A nanobody against a MOSC domain protein

The target was a MOSC domain-containing protein from Actinomycetes, and the sequence used may represent only one domain of it.

Target sequence: MSPFVNPRASGAASDATDVLWSGVLLEVFAAETAGVEMHALAEAELLAGVGIHGDRYATGRGHYAHLPHADRQLTLIAQEVLDAVEAETGIRLSGQESRRNMVTRGVPLNDLVGTYFAIGDAVVFGGRLNVPCAYLERLIDKPVFTPLVGRSGLNCQIVRGARVRPGQVIRPLPDWPGDSSSPNGPGDPS

Starting nanobody: QVQLQESGGGLVQAGGSLRLSCAASGNTSIIAIMGWYRQAPGKERELVASIAKGGTRNYADSVKGRFTISRDNAKNTVYLQMNSLKPEDTAVYYCAAISVRNVRPGNTKPEDWDYWGQGTQVTVSS

The two are predicted to dock like this:
């Protein structure tokens, strides 16, 4: 039985714990193909290395699927940003219209590039910050490119899959969840 | 452009402690991950510890439980608290950083890191 001893000690603890975040998953969406309206899910099956079961990027039918990038498996946007866009511009952009897989609250998405974090029982890795594009504006017929610059969400890779649902906690993982090249998933043969 | 400046190295007896610091300057907004590598004479650089802006830490097995990495995002500075030092910890310690453009899971190879400091010598006498 391996002890999970949190080591200590002088100085380090105060630096590590000053601002810990904890958030909540508000909404989950998927669409089977590019251009099809996103539909809300009561529960989503996150598949490690793949995406959300039934989603356009899990099946290779997403708008940018011809430009493969491992962090398109799961896309997040903050409710705080959706609210700020409306407050600042008068443009209401819903979670569904944003075409992201998940809407979050209390999650500092821009700070999570390169970071592992949990959504319910799933583990994800923050990849690139999402960049707004003309495709979204054409698809929803709203001028949201400029209001989203610098806060358009986070593209993620799914490291450990799970079933997740709205209302579950999103939390930081302060320690590396393990480089498990032996267990399931696409290991690096080293 | 990012510059990394290490400090805190030196000579210490086995069983002792040191704290390394690395201050980042320049265009620090593009830094996603900072960490420490070390290189002993005749050996390849090896990852010692890393910390993402969002807080996730990684440690080499040889230092787990003895070393602690921390990060002050407001100062763009990372620290490596090294306790229970052993002669085999003797090395030049380099601060390194990965930009937001190059992050991916398992970034542990030196060629994946975009920016490097000059290094600071740590010598642990027996």

Numbering runs sequentially along each chain and follows no antibody scheme. All structures and binding effects described here came from computation, not experiment.

The site comprised strand residues of the target, including Thr115, Tyr116, Phe125 and Gln157, together with nearby Asp111 and Val113 and a loop running from Leu173 to Trp176. The nanobody's CDR2 lay against Asp111, Thr115, Tyr116 and that loop. Its CDR3 covered Val113, Phe125 and Gln157, while CDR1 touched Val113 and Gly114. Each mutant was made from the best design so far, the incumbent, and compared with it.

The first mutant combined Asn58Thr in CDR2 with Arg104Tyr and Gly106Ile in CDR3, and its predicted interface was far less stable. Asn58 had rested on the target's Trp176, Arg104 had grazed Phe125, and Gly106 had brushed Tyr116 and Trp176. The mutant could not be placed reliably on the target, and no single mutation could be blamed.

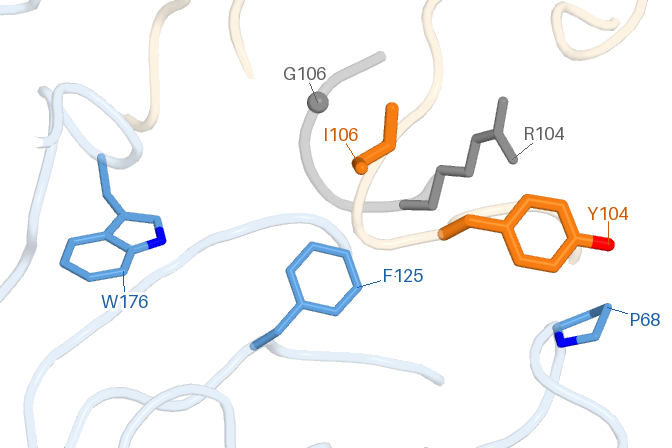
Gly106Ile and Arg104Tyr, with old side chains in gray, new ones in orange, and the target's Pro68, Phe125 and Trp176 in blue. In every panel, a dashed line is a polar contact in that particular model; some don't hold up in repeat predictions, and the text doesn't count them.

Introducing Gly55Met into CDR2 lowered the predicted affinity. The glycine had made only glancing contact with the target's Thr115 and Pro174, and the mutant's binding geometry was uncertain. Glycine allows backbone angles that other residues resist, so its value may have lain in shaping the loop.

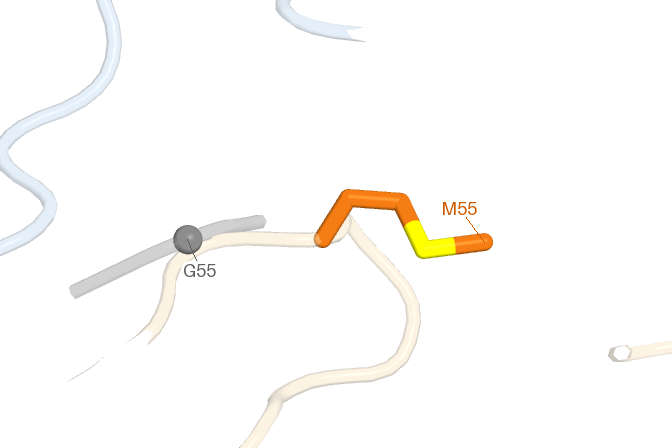
Gly55Met, with no target residue near enough to be drawn.

Following Gly55Arg, Thr56Ile and Pro105Ala together, the target was predicted to be bound worse than by the incumbent. Thr56 had hydrogen-bonded to the target backbone at Tyr116 and Leu173, and Pro105 had lain against Phe125 and Gln157. No dependable complex emerged. The lost glycine, the lost hydroxyl and the smaller CDR3 side chain were all possible causes.

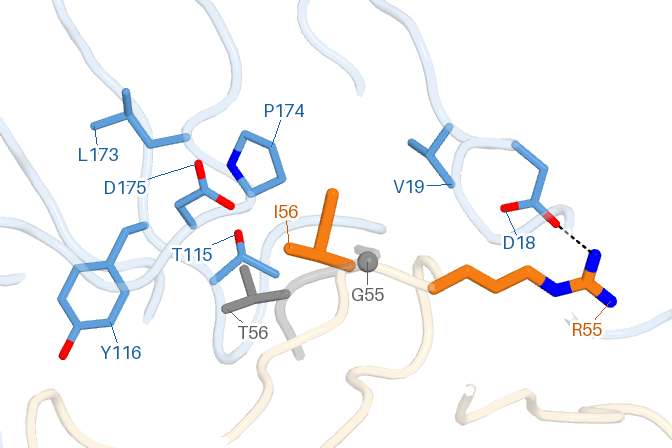
Thr56Ile and Gly55Arg with the target's Thr115, Tyr116, Leu173 and Pro174.

With Ala52Asn in CDR2, the nanobody was expected to bind far more loosely. The alanine had sat against the target's Thr115, whereas the mutant had no well-defined position. A larger, polar amide may have been hard to accommodate where a methyl group had fitted.

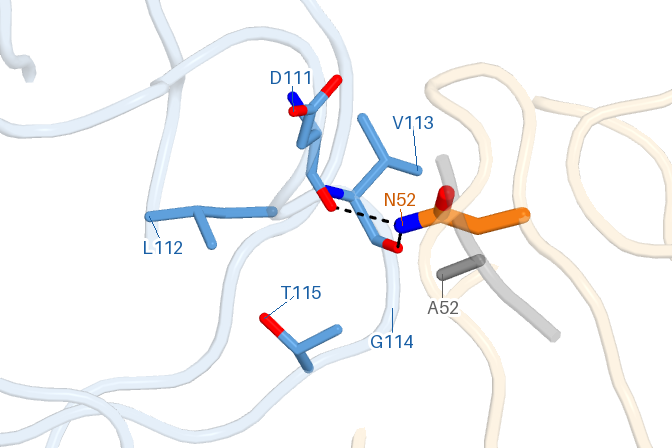
Ala52Asn with the target's Asp111, Gly114 and Thr115.

The modelled interface after Thr56Phe, Arg104Tyr and Gly106Ala was far less stable. Phenylalanine offered a bulky ring in place of the hydroxyl that had reached the target backbone, while the CDR3 mutations altered residues at the fringe of the contact. The arrangement of the complex was unresolved. Arg104Tyr had also been in the first mutant, but its own effect was never isolated.

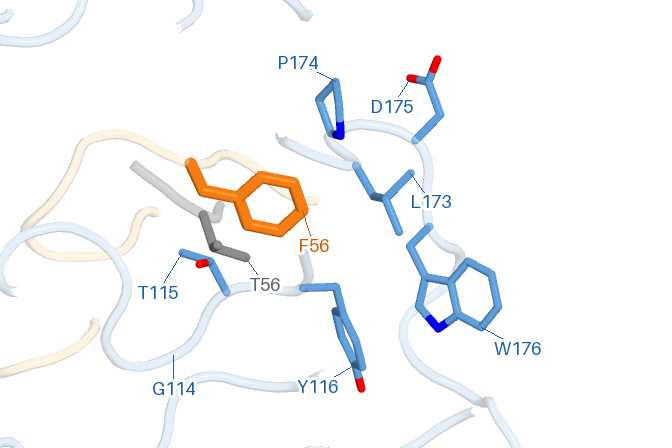
Thr56Phe with the target's Tyr116, Leu173, Pro174 and Trp176.

Introducing Thr56Val alone sharply lowered the predicted affinity, and left the binding mode in doubt. Valine has nearly the shape of threonine, with a methyl replacing the hydroxyl. It could in principle have leaned on the target's Tyr116 and Trp176 as before, but its side chain could not hydrogen-bond to the backbone of Tyr116 or Leu173. The hydroxyl therefore seemed important.

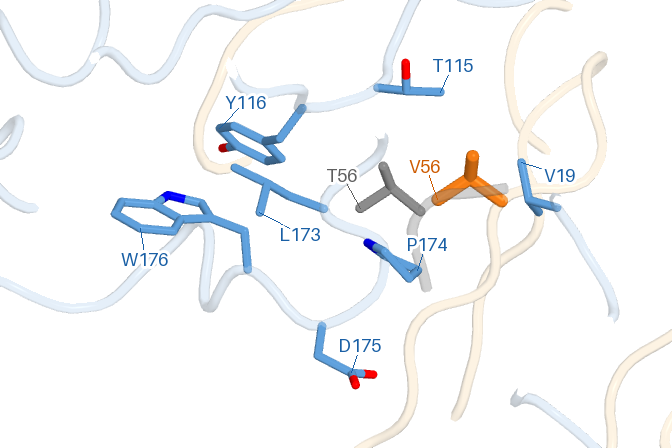
Thr56Val with the target's Tyr116, Leu173 and Trp176.

Following Pro105Ser in CDR3, computed binding was far worse than the incumbent's. The proline ring had covered the target's Phe125 and Gln157, and the serine mutant yielded no trustworthy complex. A small polar side chain probably offered too little hydrocarbon surface to an aromatic partner.

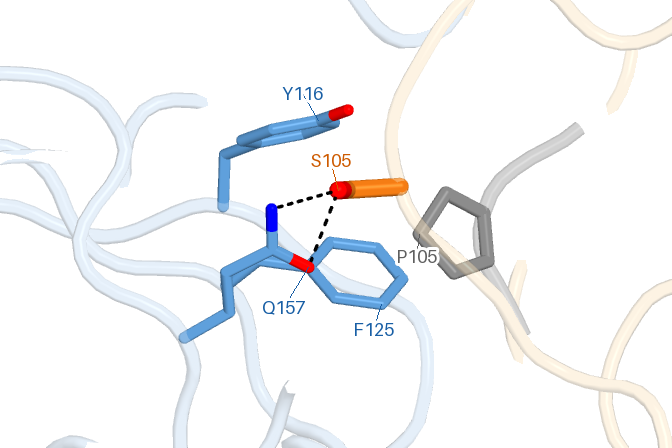
Pro105Ser with the target's Tyr116, Phe125 and Gln157.

With Pro105Ile, the nanobody was predicted to bind more tightly. Isoleucine met the same target residues, Phe125 and Gln157, plausibly covering them better with its larger nonpolar side chain. Proline's rigidity was evidently dispensable. The nanobody also shifted, giving up the hydrogen bonds from its Thr56 to Leu173 and from its Arg57 to Trp176, along with the contact of its Asn58 with Trp176. This mutant became the incumbent.

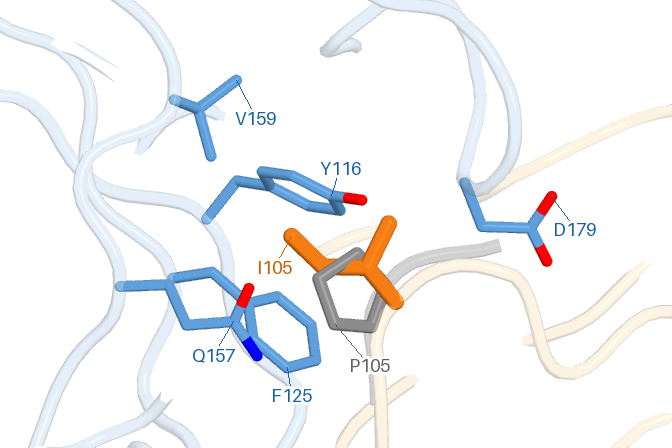
Pro105Ile with the target's Tyr116, Phe125, Gln157 and Val159.

The predicted interface after Ile51Val and Thr56Ser in CDR2, with Val100Leu in CDR3, was more stable. Position 51 made no lasting target contact before or after. Serine kept the hydrogen bond to the target's Tyr116 backbone and the contact with Thr115, though it no longer nestled against Tyr116. Leucine, like valine, lay on the target's Val113.

As the nanobody resettled, its Ala32 left Val113, and its Ile33 and Val103 left Gly114. The gain could not be assigned to one mutation, but it was consistent with the hydroxyl at position 56 mattering more than the methyl. All three mutations were carried forward.

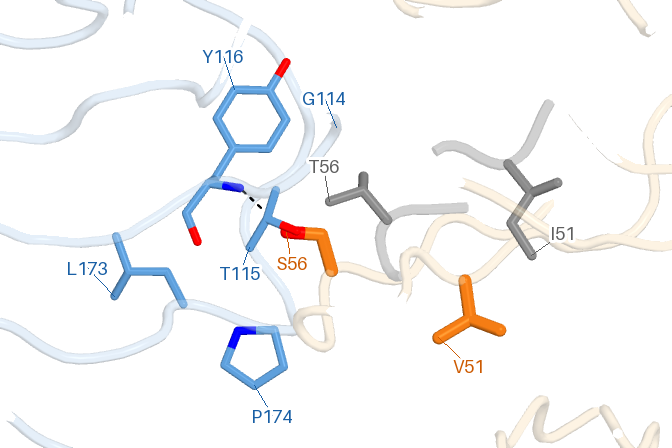
Thr56Ser and Ile51Val with the target's Thr115, Tyr116 and Leu173.

Introducing Ile105Arg left the predicted affinity about the same. In a shifted complex, arginine retained the target's Phe125 and Gln157, reached Val159 and formed a hydrogen bond to Gln157. Its long aliphatic stem probably stood in for isoleucine, while the cost of restraining and partly desolvating it may have offset the added contacts. The incumbent kept Ile105.

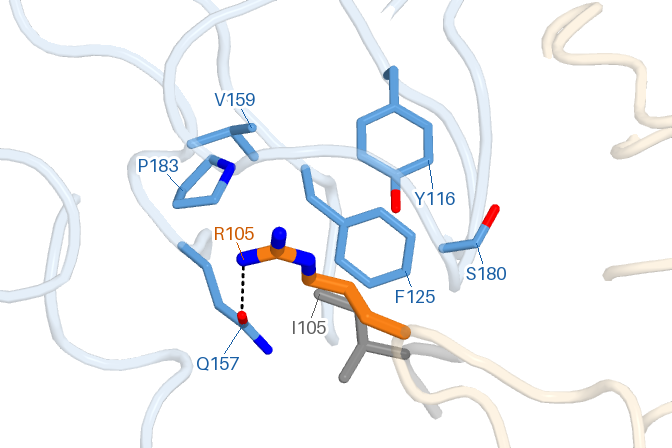
Ile105Arg with the target's Phe125, Gln157 and Val159.

Following Gly54Arg in CDR2, the target was expected to be bound far worse. The glycine's backbone had hydrogen-bonded to the backbone of the target's Asp111 and to Thr115. The nanobody moved, and arginine formed a salt bridge with Asp111 while those bonds disappeared. Charge pairing apparently could not make up for the close backbone approach that glycine had allowed.

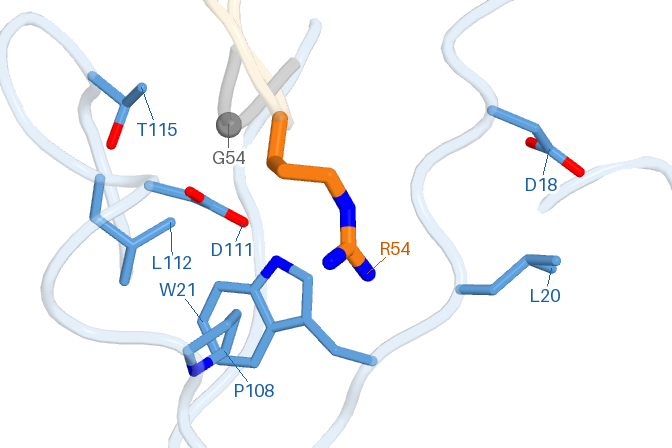
Gly54Arg with the target's Asp111, Leu112 and Thr115.

With Gly55Asp, the nanobody was predicted to bind far more loosely, and its position on the target was unclear. Methionine, arginine (among other mutations) and aspartate had now all fared poorly here. Since the glycine had only skimmed the target's Thr115 and Pro174, a conformational role was the simplest inference for such different replacements.

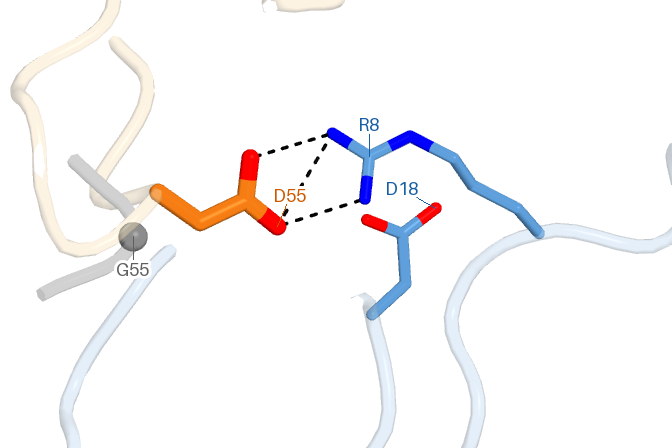
Gly55Asp with the target's Arg8 and Asp18.

The computed interface after Gly54Thr was far less stable. No reliable geometry took the place of the glycine's backbone bonds to the target's Asp111 and Thr115. Threonine is much shorter than arginine and uncharged, which suggested that even a modest side chain disturbed this approach.

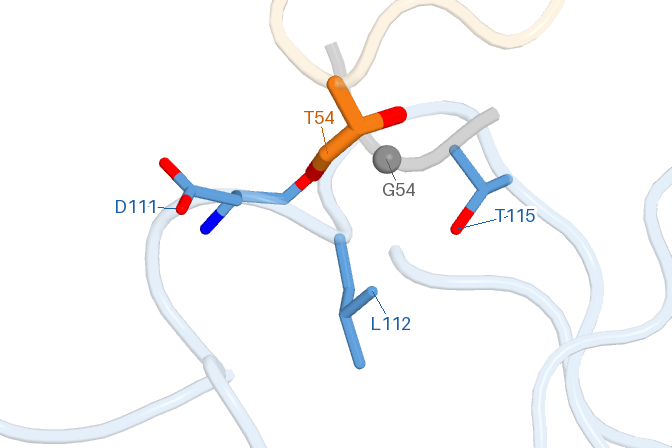
Gly54Thr with the target's Asp111, Leu112 and Thr115.

Introducing Ser56Tyr greatly lowered the predicted affinity. With the nanobody displaced, tyrosine spread over the target's Thr115, Tyr116, Pro174 and Trp176 and hydrogen-bonded to the Trp176 backbone. Serine's bond to the Tyr116 backbone was gone, however. The position seemed to need a hydroxyl held close to the main chain, and broader contact was no substitute.

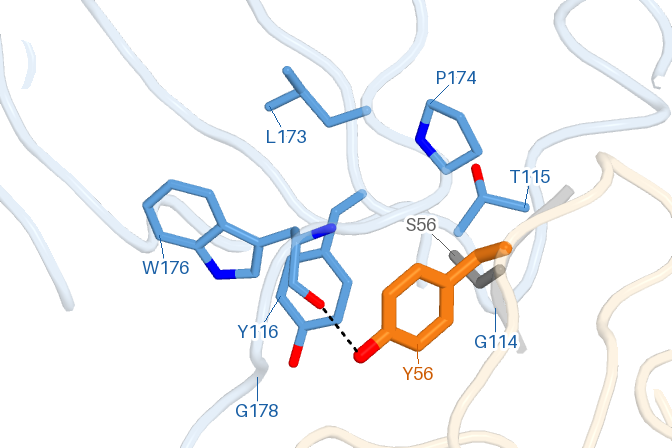
Ser56Tyr with the target's Thr115, Tyr116, Pro174 and Trp176.

Following Trp113Tyr in the nanobody's CDR3, the target was predicted to be bound better than by the incumbent. Neither aromatic residue touched the target consistently. The complex shifted, and a salt bridge that the nanobody's Arg57 had been making with the target's Asp18 was lost. The contacts did not explain the gain, although an indirect effect on CDR3 conformation was possible. The mutation was retained.

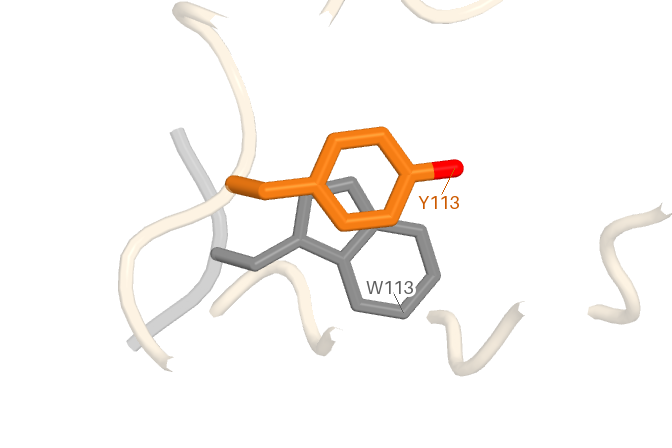
Trp113Tyr in the nanobody, with no target residue near enough to be drawn.

With Gly54Ile, Val103Leu and Ile105Ser together, the nanobody was expected to bind far more loosely. Gly54 had supplied its backbone bonds to the target's Asp111 and Thr115. Val103 had touched Val113 and Phe125 and hydrogen-bonded through its backbone to Arg128, while Ile105 had covered Tyr116, Phe125 and Gln157. The mutant found no convincing placement. Replacing Gly54 and putting serine at 105 had each been unfavorable before, so little could be inferred about Val103Leu.

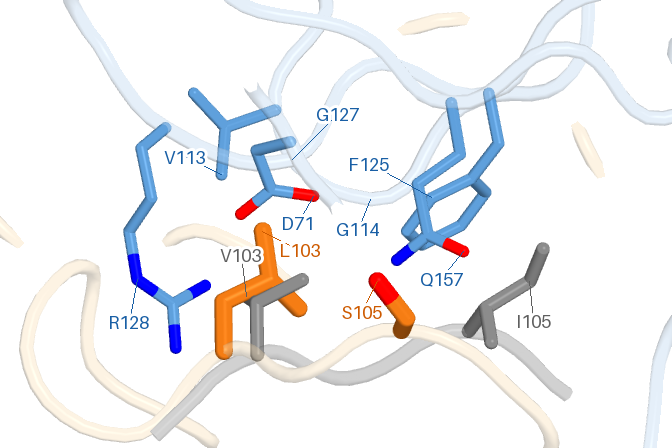
Val103Leu and Ile105Ser, with the mutant superposed on the incumbent's pose, near the target's Val113, Phe125, Arg128 and Gln157.

The modelled interface after Gly54Val was far less stable. Valine touched the target's Asp111 but lost the backbone hydrogen bonds to Asp111 and Thr115. The nanobody shifted, and its Arg57 lost a salt bridge with the target's Asp175. Charged, polar and nonpolar replacements had thus all been unfavorable, pointing to a need for glycine itself.

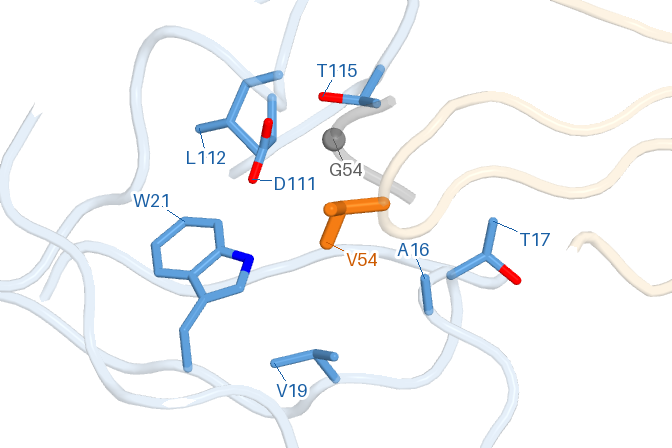
Gly54Val with the target's Trp21, Asp111, Leu112 and Thr115.

Introducing Arg57Tyr into CDR2 steeply lowered the predicted affinity. Arginine had joined a backbone hydrogen bond with the target's Pro174 to the salt bridge with Asp175. The mutant's mode of binding could not be established, but tyrosine lacks a positive charge, and losing the ion pair was a plausible cause.

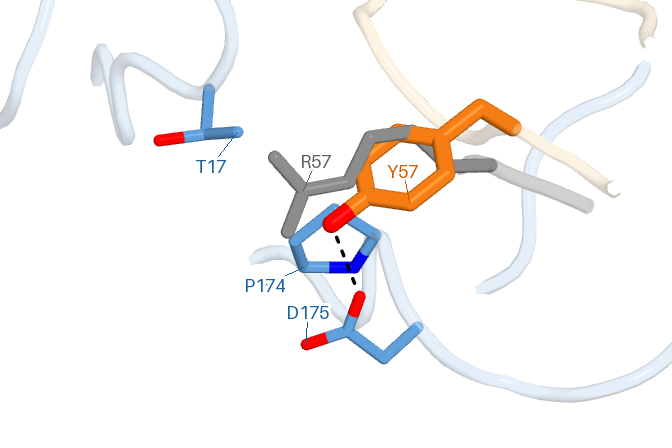
Arg57Tyr with the target's Thr17, Pro174 and Asp175.

The best design overall carried Ile51Val, Thr56Ser, Val100Leu, Pro105Ile and Trp113Tyr. It was predicted to bind far better than the starting nanobody, and its interface was modelled with confidence.

Final nanobody: QVQLQESGGGLVQAGGSLRLSCAASGNTSIIAIMGWYRQAPGKERELVASVAKGGSRNYADSVKGRFTISRDNAKNTVYLQMNSLKPEDTAVYYCAAISLRNVRIGNTKPEDYDYWGQGTQVTVSS

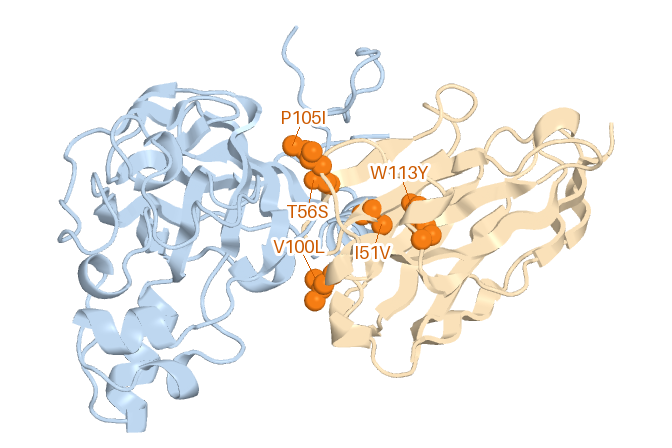
The final complex, with the target in pale blue, the nanobody in pale orange, and side chains that differ from the start as orange spheres.

The predictions favored a compact CDR2 able to approach the target's backbone closely. The nanobody's Gly54 bonded to Asp111 and Thr115, with Lys53 resting on Asp111 and Gly55 probably shaping the loop. Position 56 called for a small hydroxyl side chain, serine or threonine, directed at the backbone of the target's Tyr116. Position 57 favored arginine over tyrosine, its backbone meeting the target's Pro174 and its charge meeting Asp175.

In CDR3, the predictions favored substantial aliphatic surface. Leu100 and Val103 covered the target's Val113, Val103 also reached Phe125, and Ile105 lay against Tyr116, Phe125 and Gln157, with arginine a comparable alternative there. The backbones of the nanobody's Arg101 and Val103 bonded to the target's Arg128, and that of Gly106 to Tyr116. Away from the contact, tyrosine was preferred to tryptophan at nanobody position 113.

The predictions argued against replacing Gly54 or Gly55, against asparagine at 52, nonpolar or bulky residues at 56, and serine at 105. At positions 54 and 56, new contacts did not repay the loss of the existing hydrogen bonds to the target's backbone.